# Mutating a minibinder against a plasmid stabilization protein

The target is a plasmid stabilization protein, or possibly one domain of it: MTINYSKQAIKFLKKQDKPTRERIINAINLLPDGDVKKLQGQSAYRLRVGDFRILFDKNGNILFIEKIDNRGQVYK

The starting minibinder has 77 residues: MDPYTLAEFIADLREMLTGRYSPDARREIRRLLRRLEDFRRRAERRGGASEEETQRLLAQVLIKLPDPQDEREAAEQ

Here is the predicted structure of the unmutated complex.
């Protein structure tokens, strides 16, 4: 299973503190296990890790982490 | 889809060194940067690295990046 990260995902992770990055990356490495749902009407999935949402797409043996969001706008 | 590349990560860490970090954080950033540059050089010598190898290294480095508290301290001033 190959996991690729988008530019947005990497930039988001770089802004997080070290424990948060580790928590998110460890959860991504456990895919497809975890709190995963297929998004209705889309070819994408969502992994939830605490307050973070990870949008990913699956294409064969490749998981592409398209976007990582949180309630960061709420904290600003 | 626009995957994050090894070259971009190297550039980002070099940019981080221009910011405000503690001496310990700077040492860690430099160590991680050297690891990325060494990997890139070795991959080029053997004709490239698989995307899996590259992404695995990026994830390992991401976990070890210094805490943004050093950036937050600078912004508070």
């Amino acid at each position: 299973m190959t996991i690729n990260y988008s530019k947005q995902a990497i930039k988001f992770l770089k802004k997080q503190d070290k424990p948060t990055r580790e928590r998110i990356i460890n959860a991504i490495n456990l895919l497809p296990d975890g709190d995963v749902k297929k998004l209705q009407g889309q070819s994408a999935y969502r992994l939830r890790v605490g307050d973070f949402r990870i949008l990913f797409d699956k294409n064969g043996n490749i998981l592409f982490i398209e976007k990582i969001d949180n309630r960061g706008q709420v904290y600003k | 889809m626009d995957p994050y590349t090894l070259a971009e990560f190297i550039a980002d860490l070099r940019e981080m060194l221009t910011g405000r970090y503690s001496p310990d954080a700077r040492r860690e950033i430099r160590r991680l940067l050297r690891r990325l540059e060494d990997f890139r050089r070795r991959a080029e010598r053997r004709g490239g690295a698989s995307e899996e190898e590259t992404q695995r290294l990026l994830a390992q480095v991401l976990i070890k990046l210094p805490d943004p508290q050093d950036e937050r301290e600078a912004a508070e001033q």

The site combines a strand around target N4 and Y5, a hydrophobic patch at target I10, L13 and I25, and positive charges at target K7, K14 and R21. All structures and binding effects here are computed, not measured. Each trial mutates the baseline, the best design so far.

## Trial 1: M1N, D2E, E51Q

Q: Do M1N, D2E and E51Q weaken the interaction with the target?

A: No, the predicted interaction tightens, and all three are kept. In the binder's opening loop, N1 gives up methionine's packing against target D57 and F64, and E2 lacks aspartate's salt bridge to target K7. In helix 3, Q51 still meets target N4, but without a hydrogen bond. These losses do not explain the gain.

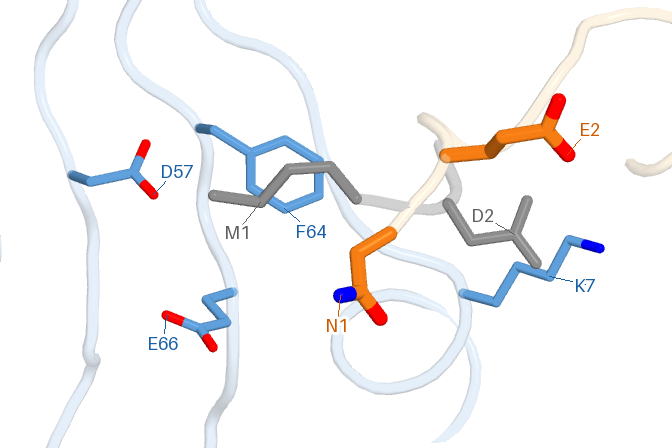
D2E and M1N with target K7, D57, F64 and E66, showing old side chains in gray, new ones in orange and target residues in blue. Throughout, dashed lines are the polar contacts of just the one model drawn; the discussion ignores those that don't recur across predictions.

## Trial 2: P3I, E8D

Q: What would you expect from P3I and E8D?

A: Expect stronger binding, probably, so both join the baseline. Binder I3 rests against target N4 and F64, which proline only grazes, while D8 in helix 1 preserves the salt bridge to target K7. Binder E2 gains a backbone hydrogen bond to that lysine, although Q55 loses one to target Y5. Removing proline may help the loop settle, but neither mutation is tested alone.

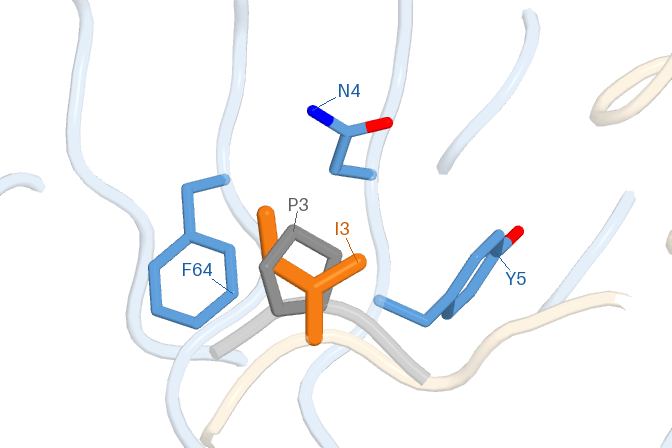
P3I with target N4, Y5 and F64.

## Trial 3: L62D, K64T

Q: Would the L62D, K64T variant bind less well than the baseline?

A: Yes, far less well by prediction, and it is dropped. In helix 3, L62 lies against target I10 and I25, while K64 hardly reaches the target. The variant cannot be placed reliably. Putting a charge on a hydrophobic patch is the likelier cause.

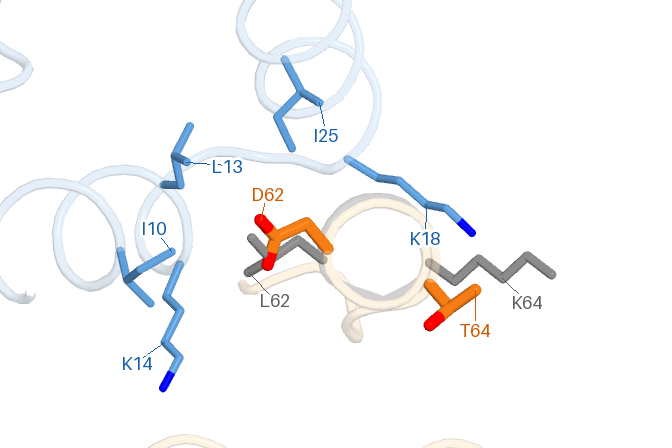
L62D and K64T with target I10, L13, K14, K18 and I25.

## Trial 4: Q51A, E52T

Q: Do Q51A and E52T weaken the interaction?

A: No, the modelled interaction is essentially unaffected, and the baseline stands. Binder A51 touches target T2 as glutamine does, and position 52 stays marginal. This end of helix 3 seems to tolerate shorter side chains.

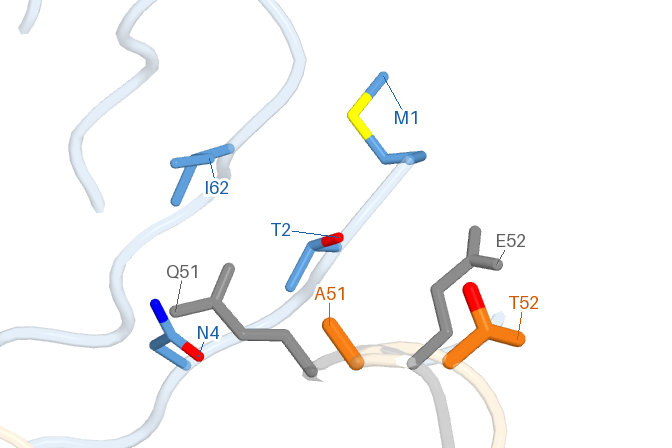
Q51A and E52T with target M1, T2, N4 and I62.

## Trial 5: L62V

Q: What would you expect from L62V alone?

A: Expect stronger binding, and valine is carried forward. It retains leucine's contacts with target I10 and I25 and the backbone hydrogen bond to target R21, and adds target L13. Binder Q55 also regains its bond to target Y5. The smaller hydrophobic side chain may seat helix 3 more snugly.

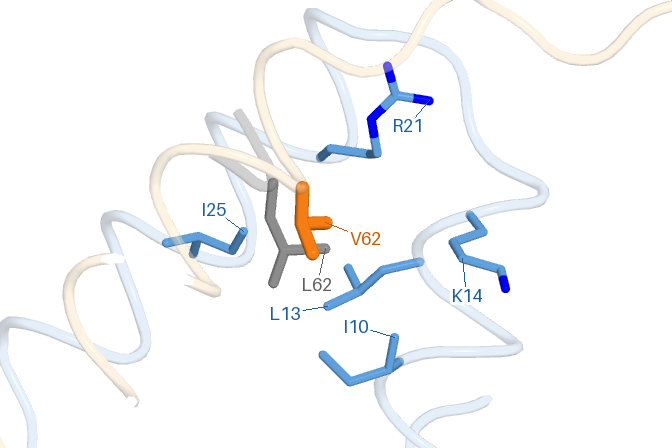
L62V with target I10, L13, K14, R21 and I25.

## Trial 6: E2P, Q55N, V62Q

Q: Would a variant with E2P, Q55N and V62Q bind less well?

A: Yes, predicted binding is far weaker, so none is kept. No dependable bound structure emerges, and each mutation is suspect. Proline lacks the charge and backbone NH that binder E2 offers target K7, N55 has less reach toward target Y5, and Q62 brings a polar amide to the hydrophobic patch.

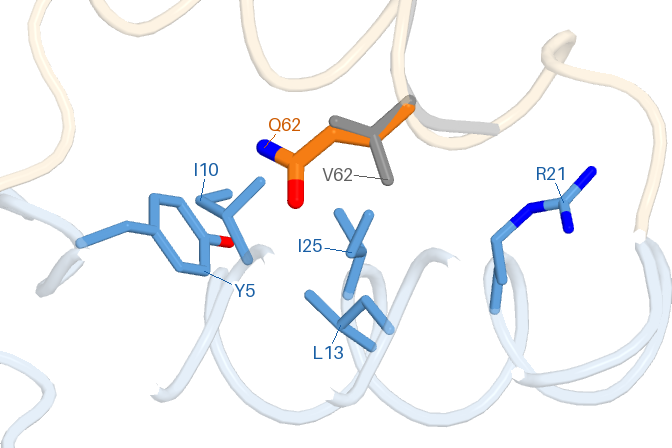
V62Q, overlaid on the baseline's pose, with target Y5, I10, L13, R21 and I25.

## Trial 7: V62Q, D67V

Q: Do V62Q and D67V weaken the interaction?

A: Yes, the computed interaction weakens greatly, and both are discarded. Again the binder's placement is uncertain. In the closing loop, valine replaces an aspartate that touches target D17 and hydrogen bonds to the backbone of target K18. That may matter, but the recurring feature is a polar residue at binder position 62.

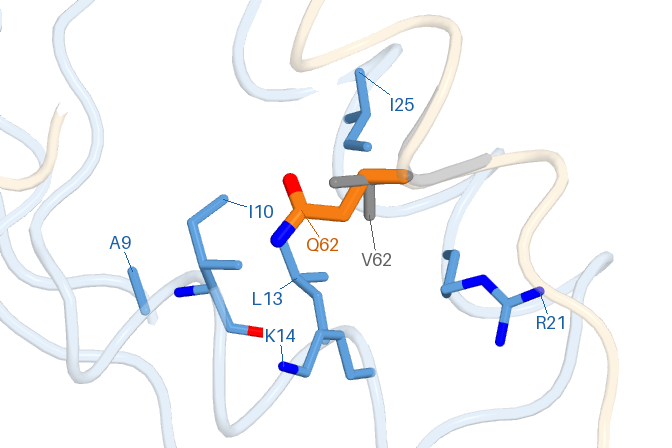
V62Q, overlaid on the baseline's pose, with target A9, I10, L13, K14, R21 and I25.

## Trial 8: E2Y, I3H, Q55I

Q: What would you expect from E2Y, I3H and Q55I?

A: Expect much weaker binding, so the baseline stays. Binder Y2 keeps the backbone bond to target K7 but loses the salt bridge. Binder H3 contacts target N4 and F64, and I55 lies along the strand, unable to hydrogen bond to target Y5 through its side chain. The added packing apparently fails to repay the lost polar contacts.

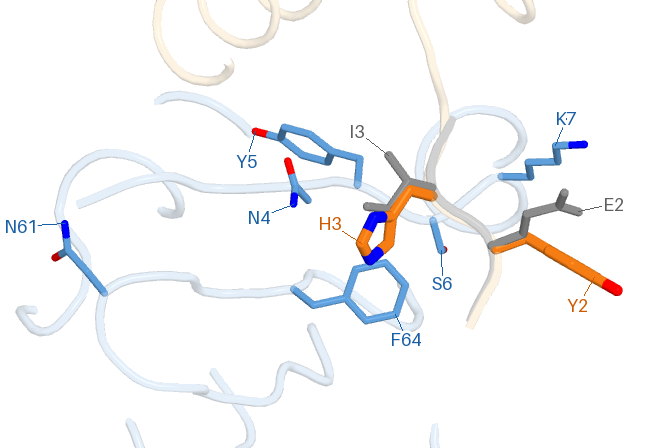
I3H and E2Y with target N4, Y5, S6, K7, N61 and F64.

## Trial 9: E44R, R56A, L58I

Q: Would the E44R, R56A, L58I variant bind less well?

A: No, it is predicted to bind better and becomes the baseline. Binder positions 44 in helix 2 and 56 in helix 3 make no lasting target contact before or after, and I58 only begins to brush target I10. Elsewhere, binder N1 and I3 gain contact with target F64, and Y4 bonds to target K14. The benefit may be indirect.

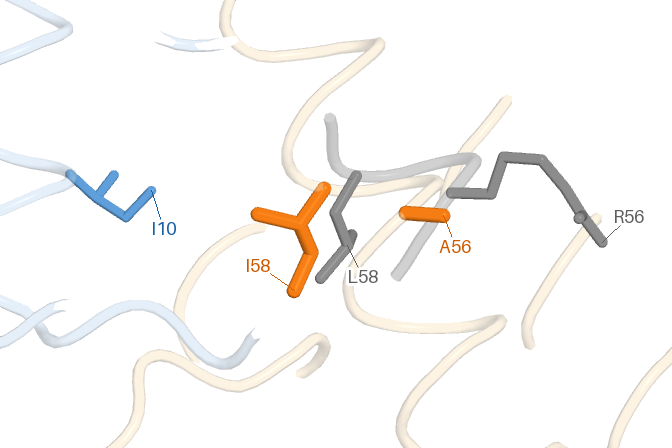
L58I and R56A with target I10.

## Trial 10: I63W, Q69M

Q: Do I63W and Q69M weaken the interaction?

A: Yes, the predicted loss is large, and neither is retained. In helix 3, W63 keeps isoleucine's contacts with target E22 and I25 but trades target R21 for N26. Loop position 69 stays unengaged. Binder A59 loses touch with target I25, suggesting that the bulky ring displaces the helix.

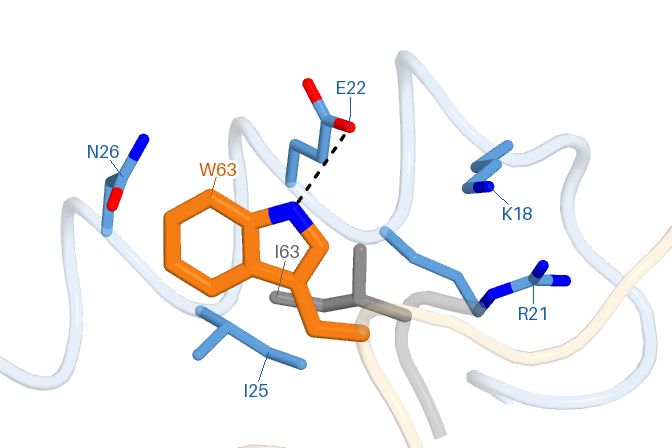
I63W with target K18, R21, E22, I25 and N26.

## Trial 11: I3V, F9Y

Q: What would you expect if the binder carried I3V and F9Y?

A: Expect far weaker binding, and the pair is set aside. Binder V3 still meets target N4 and F64, while Y9 in helix 1 skims target K14 as phenylalanine does. Binder Q51 loses a hydrogen bond it has by now formed with target N4, but the contacts hardly explain so large a drop.

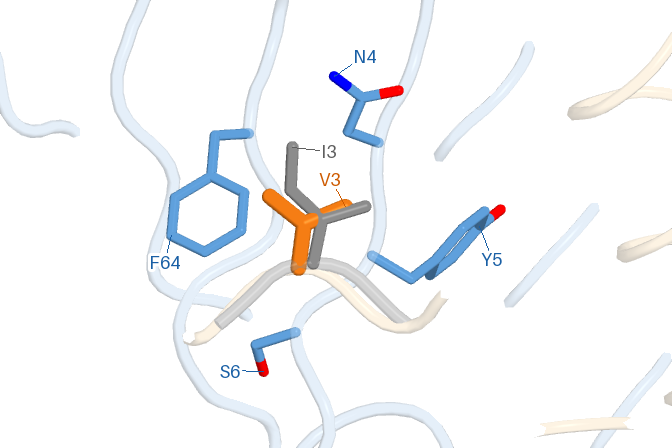
I3V with target N4, Y5, S6 and F64.

## Trial 12: Q55N

Q: Would the Q55N variant bind less well than the baseline?

A: Yes, modelled binding is weaker, so glutamine stays. Asparagine, one carbon shorter, hydrogen bonds to target N4 and the backbone of target I3 instead of the backbone of target Y5. Binder Q51 also loses its bond to target N4. Glutamine's reach appears to suit this strand better.

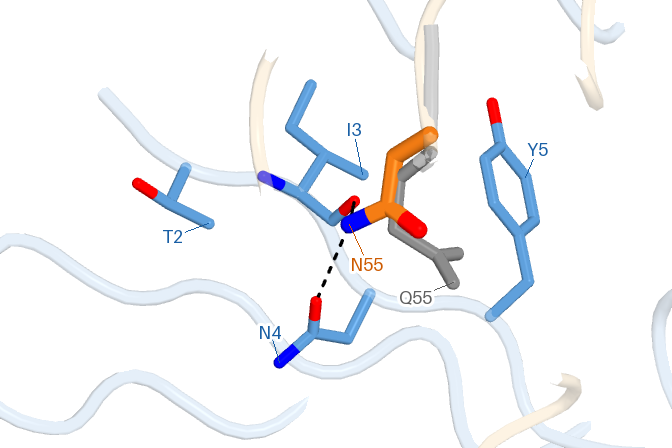
Q55N with target T2, I3, N4 and Y5.

## Trial 13: E52A, I63V

Q: Do E52A and I63V weaken the interaction?

A: No, the computed interaction tightens, and both are adopted. Binder A52 still touches target T2, and V63 holds target E22 and I25 while releasing R21. Binder I58 takes over target I10 from V62, although Y4 and Q51 lose hydrogen bonds to target K14 and N4, respectively. Smaller side chains may improve the fit of helix 3, but their effects cannot be separated.

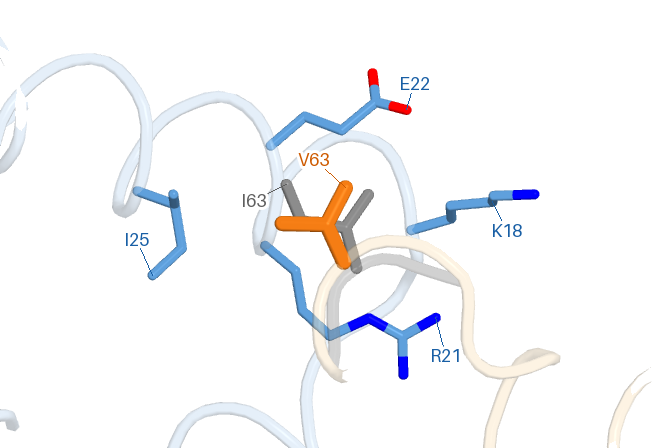
I63V with target K18, R21, E22 and I25.

## Trial 14: N1Q, Q51R, V62I

Q: What would you expect from N1Q, Q51R and V62I?

A: Expect much weaker binding, leaving the baseline unchanged. Binder Q1 reaches target E66 as well as F64, R51 stays against target N4, and I62 spreads from target L13 to I10 and K14. However, binder Q55 loses its bond to target Y5, I58 leaves target I10, and A59 leaves target Y5. The larger residue at 62 may shift the helix, though arginine's charge could also contribute.

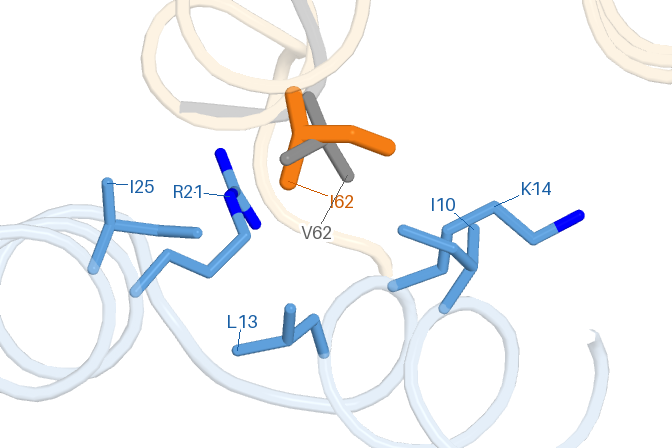
V62I with target I10, L13, K14, R21 and I25.

## Trial 15: V62L, K64S, P68L

Q: Would a variant with V62L, K64S and P68L bind less well?

A: Yes, far less well in the prediction, so it is dropped. Binder L62 exchanges target L13 for I10 and I25, position 64 remains peripheral, and L68 forfeits proline's loop contacts with target K15 and Q16. Binder Q55, I58 and A59 suffer the same losses as in trial 14, again suggesting excess bulk at 62.

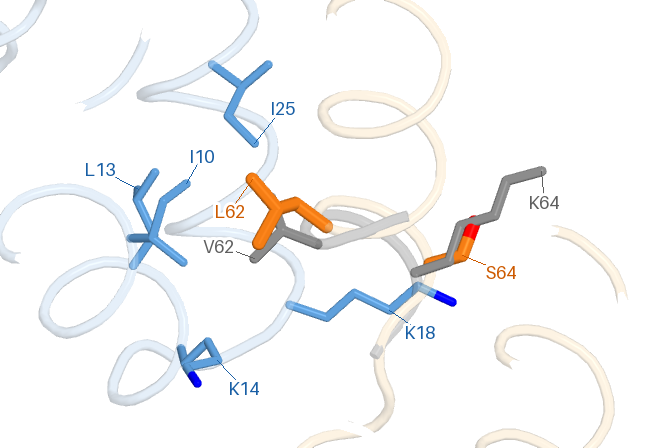
V62L and K64S with target I10, L13, K14, K18 and I25.

## Trial 16: E53A

Q: Does E53A weaken the interaction?

A: No, predicted binding is about the same, and the baseline keeps E53. Neither side chain engages the target consistently from this spot in helix 3, which probably explains why removing the charge matters little.

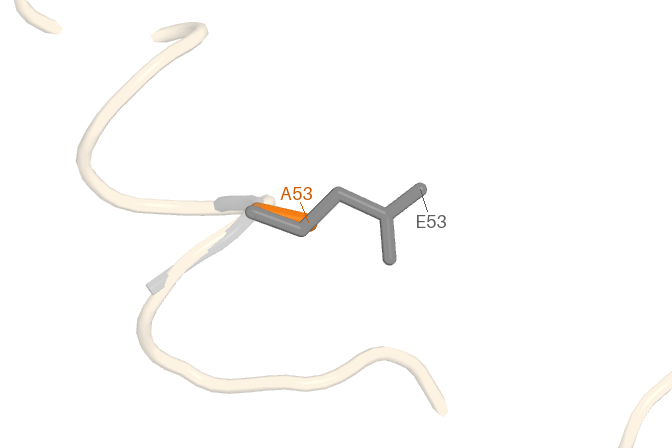
E53A, with no target residue near enough to draw.

## The final design

The best design comes from trial 13 and is predicted to bind far better than the start, with a confidently modelled interface. It carries M1N, D2E, P3I, E8D, E44R, E51Q, E52A, R56A, L58I, L62V and I63V.

Final sequence: NEIYTLADFIADLREMLTGRYSPDARREIRRLLRRLEDFRRRARRRGGASQAETQALIAQVVVKLPDPQDEREAAEQ

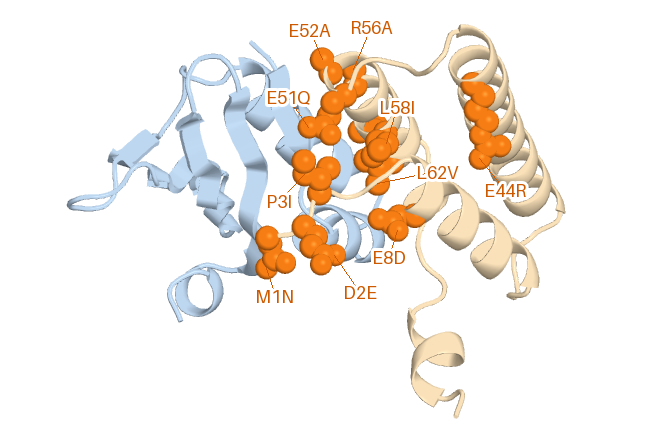
The final complex, with the target pale blue, the binder pale orange and side chains that differ from the start as orange spheres.

## What this target wants

The predictions favor compact hydrophobic side chains on helix 3, where binder I58, A59, V62 and V63 cover target I10, L13 and I25. Single mutations support valine over leucine at 62, and glutamine over asparagine at 55, where it reaches the backbone of target Y5.

Around this core, the favored design pairs acids with the target's positive charges: binder E2 and D8 with target K7, D12 with target K14, and D67 with target R21. The backbones of binder E2 and Y4 bond to target K7 and Y5, and binder P68 rests on target K15 and Q16.

The predictions argue against polar or larger residues at binder position 62, a bulky ring at 63, and replacing E2, Q55, D67 or P68. Most of these warnings come from combined mutations, so they are less certain than the single changes.